Interviewer: The target is a RidA family protein from Actinomycetes, and the binder is a 74-residue minibinder.

Target sequence: MTIERQNPPALHPTPGYHHVTTVDARRTVHLAGQCPLTPDGAVVPGDVLAQADQVVANTEAALSHAGAAPEDVVRTVIYVATSDRPTLSAVWQRFTESSIAAAFTTASTLVGVTCLGYPGQLVELDVTAALA

Starting binder: SERAEEIVEELMKYVKDVEEYRAARRELREALEENADDPEATELLGEIIMLLYKAFAASQGGEKAFIKKGYLNQ

This is the structural model for those sequences.
């Protein structure tokens, strides 16, 4: 199985992600949106970056359960509860410098939203992976 | 878990390049499928797969270096 990452010449250059990710997969792994909650259901204290770190840990646990690694990710969507573009950039940088950085080399979306589902929640990560 | 870490430490004595890494990963995923009805085995194997990825990426100079070496591109 090969995951192809392509930026068509007709589209703008990208900072690490790719416009098109193509894969022929025997299995697809769809994670629920990963939230910055501890296993006991509490949103971690701290700012959006502290929450992003918990989202990274939770994403690792979910991928691990499925027998996947960040290199198997084919799609991400990052939701941030903010209207502040520097905050979006900081969250992108935190994820691309994390232990799951490889996930963000694929088709990826970064978006600010009005709110997220858990009280105090500032960030959420949606991940799809492909396995042979 | 401490067991998964010990197994990965042992595996890394023999995994020196990307082809050996990919072979080890393939064997672990095959074992995961063969043991799909055993939750304890699948939890351990999934953990080993993740830790092996991290250990190999670290051995290549870290996550960014692993990506820059083109190991994600075929």
């Amino acid at each position: 199985m090969t995951i192809e990452r392509q930026n068509p010449p007709a589209l703008h250059p990208t900072p690490g992600y790719h416009h098109v990710t193509t894969v022929d997969a025997r299995r697809t792994v769809h994670l629920a949106g990963q939230c910055p909650l501890t296993p006991d259901g509490a949103v971690v204290p701290g700012d959006v970056l502290a929450q992003a770190d918990q989202v990274v840990a939770n994403t690792e646990a979910a991928l691990s359960h499925a027998g996947a690694a960040p290199e198997d990710v084919v799609r991400t969507v990052i939701y941030v509860a903010t209207s502040d573009r520097p905050t979006l950039s900081a969250v992108w940088q935190r994820f691309t410098e994390s232990s799951i950085a490889a996930a963000f080399t694929t088709a990826s979306t970064l978006v600010g939203v009005t709110c997220l589902g858990y009280p105090g929640q500032l960030v959420e990560l949606d991940v799809t992976a492909a396995l042979a | 878990s401490e067991r998964a870490e010990e197994i990965v430490e042992e595996l890394m004595k023999y995994v020196k390049d990307v082809e050996e890494y990919r072979a080890a990963r393939r064997e672990l995923r095959e074992a995961l499928e063969e043991n799909a009805d055993d939750p304890e085995a699948t939890e351990l194997l999934g953990e080993i797969i993740m830790l092996l990825y991290k250990a190999f990426a670290a051995s290549q100079g870290g996550e960014k270096a692993f990506i820059k070496k083109g190991y994600l591109n075929q």

Where do they meet?

Designer: The site covers the target's mostly helical stretches from Glu60 to Asp72 and Glu97 to Thr105, plus strand residues such as Arg5 and Arg26. The binder faces it with helices 2, 3 and 4 and its C-terminal loop. Every structure and binding effect here is computed, not measured. Each round mutates the template, meaning the best design so far.

Interviewer: What does R29F/G46T do?

Designer: It is predicted to diminish binding greatly, leaving no reliable pose. In the template, binder Arg29 on helix 2 bonds to the target's Gly67 backbone and Asp72, while Gly46 on helix 3 makes a backbone hydrogen bond to target Ser64. Phenylalanine cannot replace arginine's polar links, and threonine may crowd a close approach, but either could be responsible.

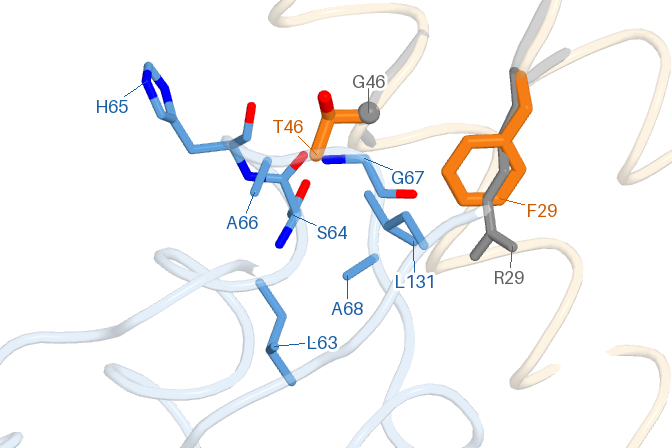
R29F/G46T laid onto the template's pose near target Ser64 and Gly67, with old side chains gray, new ones orange and target residues blue. The close-ups each come from a single predicted structure, whose polar contacts are dashed; some don't hold up in repeat predictions, and the text doesn't count them.

Interviewer: And F66Y, on helix 4?

Designer: The modelled interface improves, and this becomes the template. Phenylalanine only grazes target Glu71, whereas tyrosine hydrogen-bonds to it. A hydroxyl suits that carboxylate, and the gain apparently outweighs binder Arg25 losing its packing there.

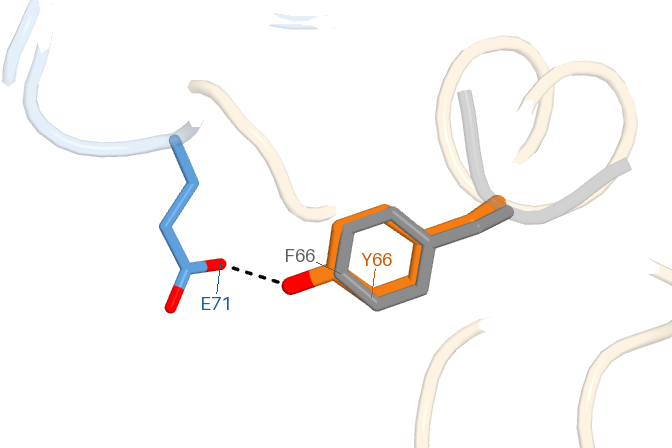
F66Y beside target Glu71.

Interviewer: What about E47A/M50Q, on helix 3?

Designer: That is a poorer predicted binder. Position 47 keeps its backbone bond to target Ser64. Met50 rests against target Glu60, Leu63, Ser64 and Pro70, while glutamine keeps just the Ser64 packing and bonds to the Glu60 backbone. Lost hydrophobic contact is the likely cost, though the mutations come together.

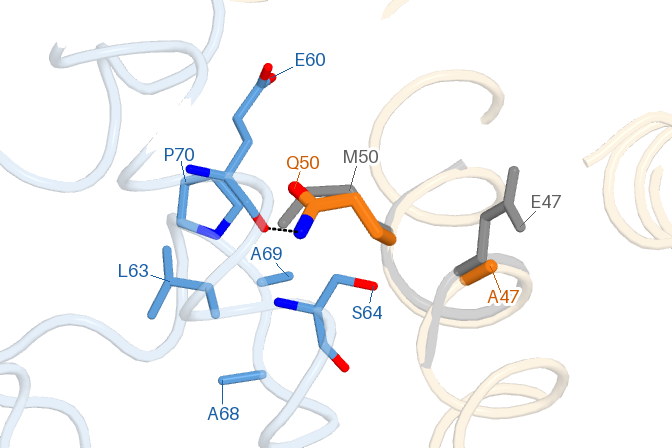
E47A/M50Q with target Glu60, Leu63, Ser64 and Pro70.

Interviewer: How does R29Q fare?

Designer: Predicted affinity is about the same, so the template stays. Glutamine keeps the bond to the target's Gly67 backbone but gives up the Asp72 salt bridge. Binder Arg25 picks up Asp72, which may compensate.

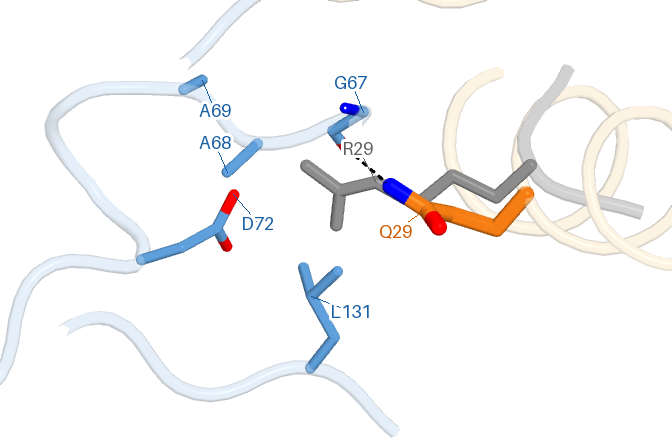
R29Q near target Gly67 and Asp72.

Interviewer: And R29K?

Designer: Predicted binding holds level, and it isn't kept. Lysine reproduces arginine's links to target Gly67 and Asp72, as another long, positive side chain plausibly would.

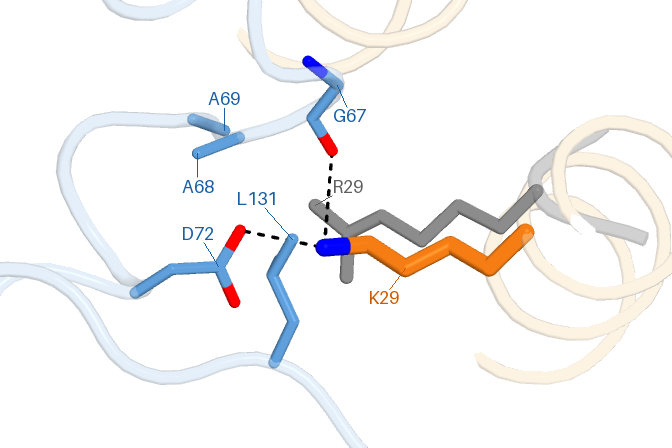
R29K near target Gly67 and Asp72.

Interviewer: What happens with K64E, on helix 4?

Designer: It makes no real difference to modelled binding, so Lys64 stays. That lysine pairs with target Glu97 in the starting design but hardly reaches it in this template, and glutamate finds no lasting partner. The position seems peripheral enough to tolerate charge reversal.

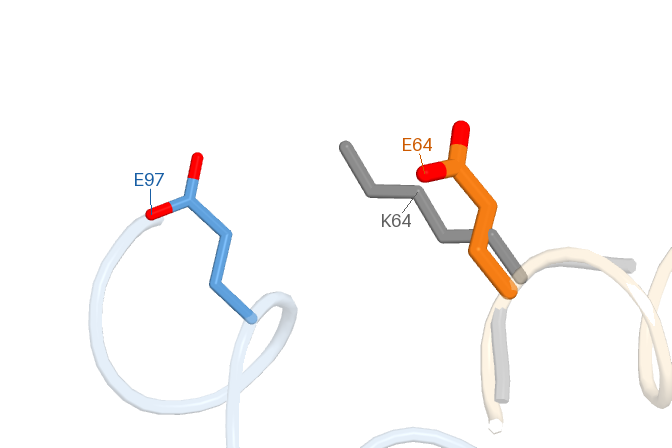
K64E with target Glu97.

Interviewer: What comes of R25K/L32H, on helix 2?

Designer: This is expected to be a stronger binder, and both mutations carry forward. Arg25 forms a salt bridge with target Glu71 alone, while Lys25 bridges Glu71 and Asp72. Leu32 merely brushes target Gly67, whereas histidine lies against Ala66 and Gly67 and hydrogen-bonds to the His65 backbone. A polar ring suits exposed backbone, and lysine suits the acidic pair, but neither can take sole credit, especially as contacts elsewhere also change.

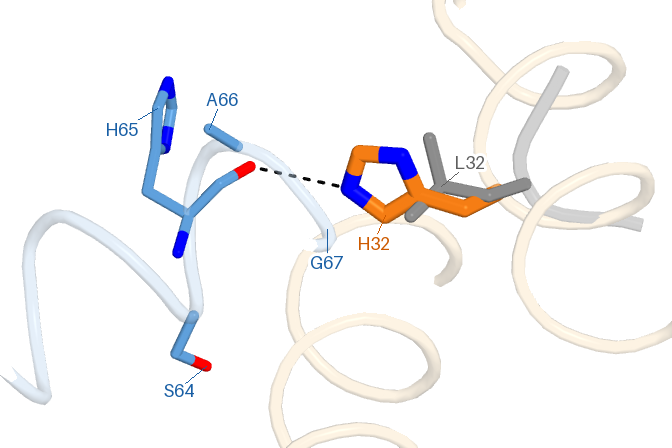
L32H with target His65, Ala66 and Gly67.

Interviewer: And E63K, on helix 4?

Designer: Expected binding is essentially unchanged, and the template stands. Glu63 touches target Ala101 and bonds to the Ala102 backbone, while lysine leans on Ser98 and Ser99. Binder Gln74 also gains a backbone bond with target Ile3. It looks like an even trade.

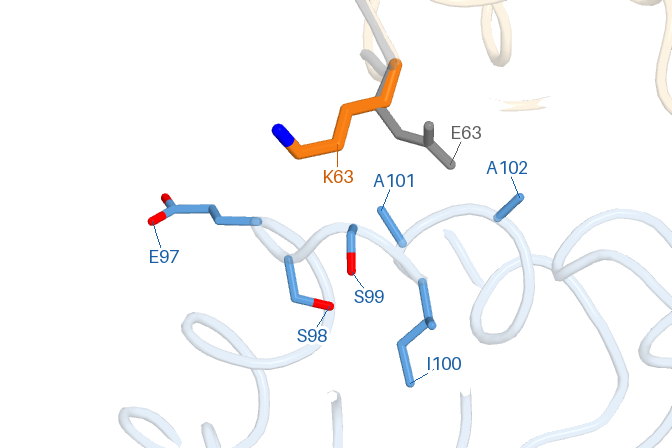
E63K with target Ser98, Ser99, Ala101 and Ala102.

Interviewer: What does E47Y do?

Designer: It is a comparable predicted binder and isn't adopted. Either residue bonds to target Ser64 through its own backbone, which probably explains why the side chain matters little.

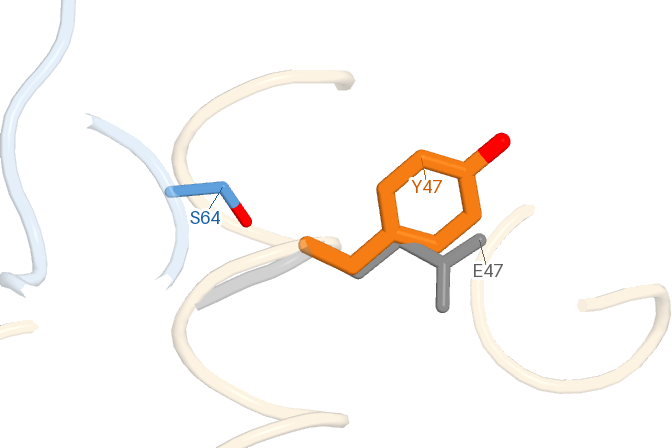
E47Y beside target Ser64.

Interviewer: What about R29Q on the present template?

Designer: Predicted affinity is higher, and this becomes the template. Arginine's salt bridge to target Asp72 and its packing against Leu131 go, but glutamine hydrogen-bonds to both Asp72 and the Gly67 backbone. In the earlier, neutral round it bonds only to Gly67. The new neighbours, Lys25 and His32, may help position it, so a mutation's value can depend on its background.

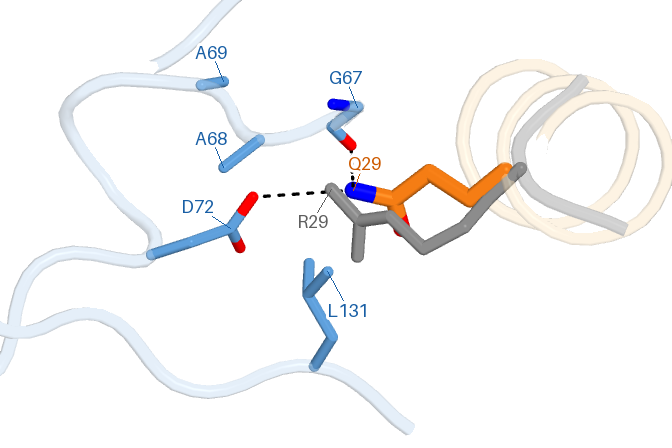
R29Q with target Gly67, Asp72 and Leu131.

Interviewer: How about Y53I, on helix 3?

Designer: The modelled interface deteriorates sharply, and the binder cannot be placed with confidence. Tyr53 lies across target Ala69, Pro70 and Glu71. Shorter, branched isoleucine probably cannot cover that surface as a flat ring does.

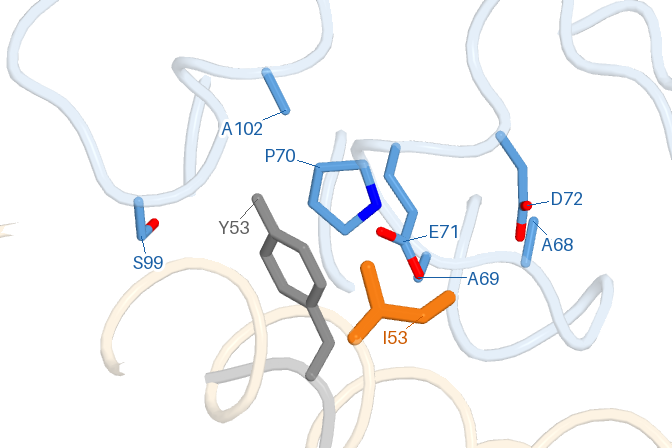
Y53I laid onto the template's pose at target Ala69, Pro70 and Glu71.

Interviewer: And E33Q/L72P?

Designer: That is expected to be a much weaker binder. On helix 2, Gln33 loses glutamate's salt bridges to target Arg26 and Arg27, though it still touches Arg27 and bonds to the Ala132 backbone. In the loop, Leu72 makes a backbone bond to target Arg5 and nestles against Arg5, Glu71 and Thr105. Proline, which lacks a backbone NH, holds none of these. The pose shifts and binder Tyr66 loses Glu71. Either mutation could contribute.

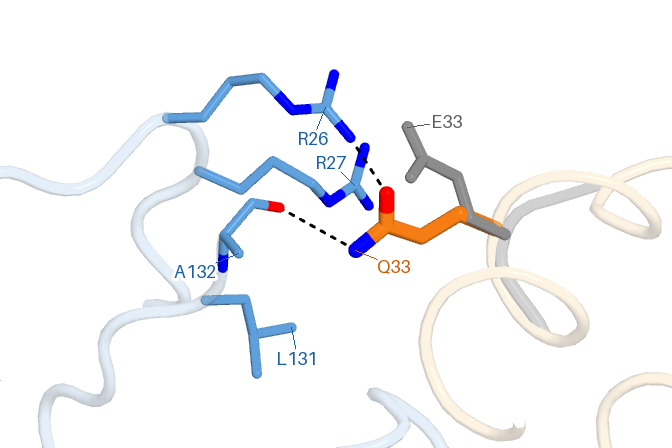
E33Q with target Arg26, Arg27 and Ala132.

Interviewer: What does N73D do in that loop?

Designer: Predicted affinity hardly moves, so Asn73 stays. Both residues bond to the target's Arg5 backbone. Aspartate trades packing against Arg5 for a salt bridge with it and contact with target Glu4. That neighbouring acid might offset the attraction.

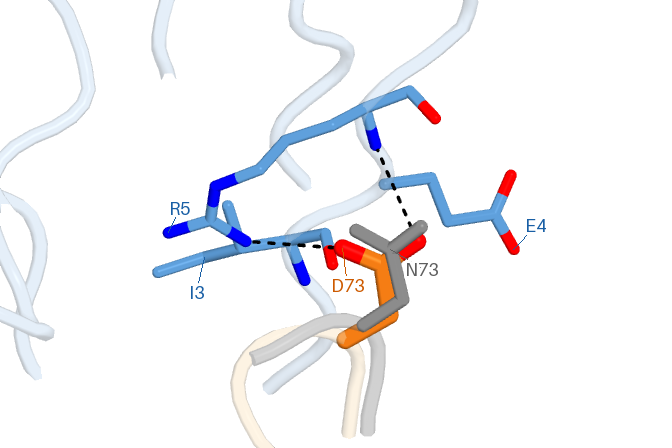
N73D with target Ile3, Glu4 and Arg5.

Interviewer: And K25Y?

Designer: It is a far poorer predicted binder, with no dependable docking. Lys25 pairs with both target Glu71 and Asp72. Tyrosine removes the charge and adds bulk, and either might disrupt that patch.

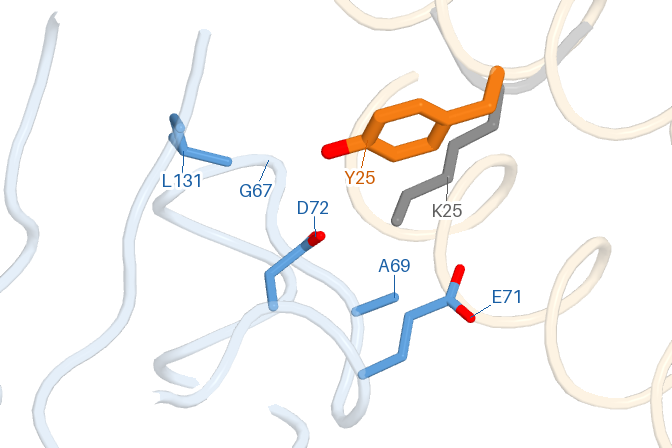
K25Y laid onto the template's pose near target Glu71 and Asp72.

Interviewer: How does Y66K fare?

Designer: Predicted affinity is lower. Tyrosine's hydrogen bond to target Glu71 disappears, and lysine finds no stable contact despite its complementary charge. The binder shifts, its Glu63 and Ile67 losing their packing in the target's Ala101 and Ala102 patch. The rigid ring may hold the donor in place and help seat helix 4.

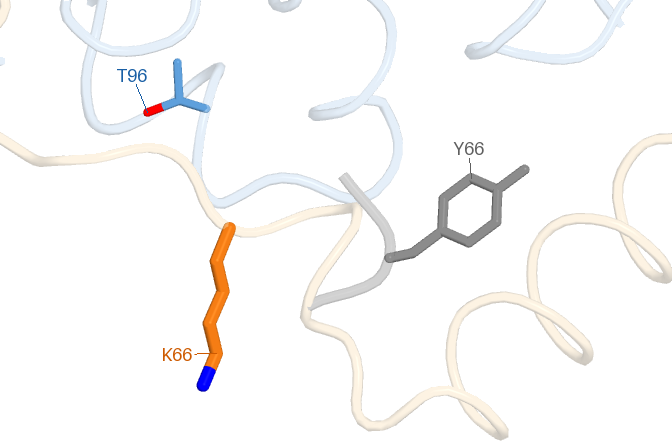
Y66K near target Thr96, with the old binder laid onto the new pose.

Interviewer: What about Q29L?

Designer: It is predicted to diminish binding. Leucine settles against target Gly67 and Leu131 but cannot make glutamine's hydrogen bonds to Gly67 and Asp72. Packing alone seems a poor substitute beside those polar groups.

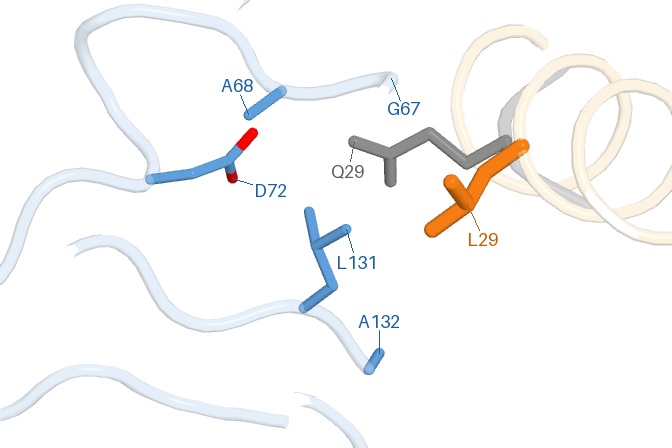
Q29L with target Gly67, Asp72 and Leu131.

Interviewer: And E63A/L72V?

Designer: Modelled binding is much the same, and neither is kept. Ala63 retains only a glancing contact with target Ala101. Val72 loses target Glu71 and Thr105 but preserves the backbone bond and packing with Arg5. Binder Asn73 lets go of Arg5, while His32 and Tyr66 gain contacts that may compensate.

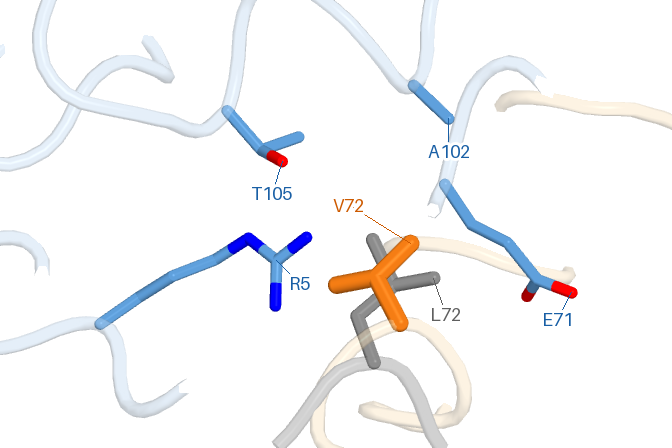
L72V with target Arg5, Glu71 and Thr105.

Interviewer: What does Y21R/L72A do?

Designer: Predicted affinity is far lower, and no convincing pose emerges. Binder Tyr21, on helix 2, both hydrogen-bonds to target Glu71 and packs against it. Arginine removes that ring, while alanine removes most of the side chain that Leu72 sets against target Arg5, Glu71 and Thr105. The two effects can't be separated.

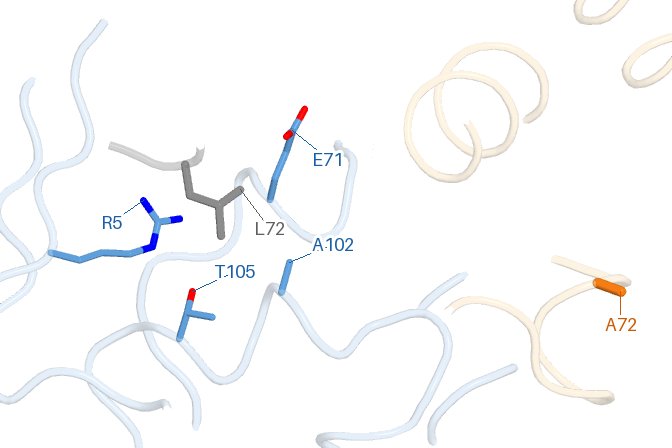
L72A laid onto the template's pose near target Arg5, Glu71 and Thr105.

Interviewer: Which design is best overall?

Designer: The one carrying R25K/R29Q/L32H/F66Y. It is a far better predicted binder than the start, with a confidently modelled interface.

Its sequence: SERAEEIVEELMKYVKDVEEYRAAKRELQEAHEENADDPEATELLGEIIMLLYKAFAASQGGEKAYIKKGYLNQ

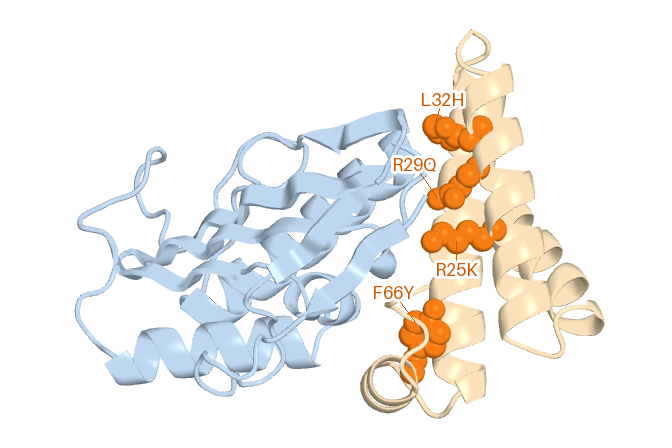
The final complex, with the target pale blue, the binder pale orange and side chains that differ from the start as orange spheres.

Interviewer: So what does this target want from a binder?

Designer: The predictions favor surrounding target Glu71 and Asp72 with well-placed donors: tyrosines at binder positions 21 and 66, lysine at 25 and, in this background, glutamine at 29. Along the target's stretch from Glu60 to Pro70, they favor a broad ring at 53 and, judging from paired mutations, hydrophobic methionine at 50 and histidine at 32. Similarly paired evidence supports keeping glycine at 46, an acid at 33 facing target Arg26 and Arg27, and leucine or valine at 72 against target Arg5.

Binder positions 47, 63, 64 and 73 appear tolerant. The predictions disfavor hydrophobic residues at 29, tyrosine at 25, isoleucine at 53, lysine at 66 and, less certainly, proline or alanine at 72. Complementary charge alone is not enough in these models, which favor polar groups that reach their partners while the surrounding packing holds.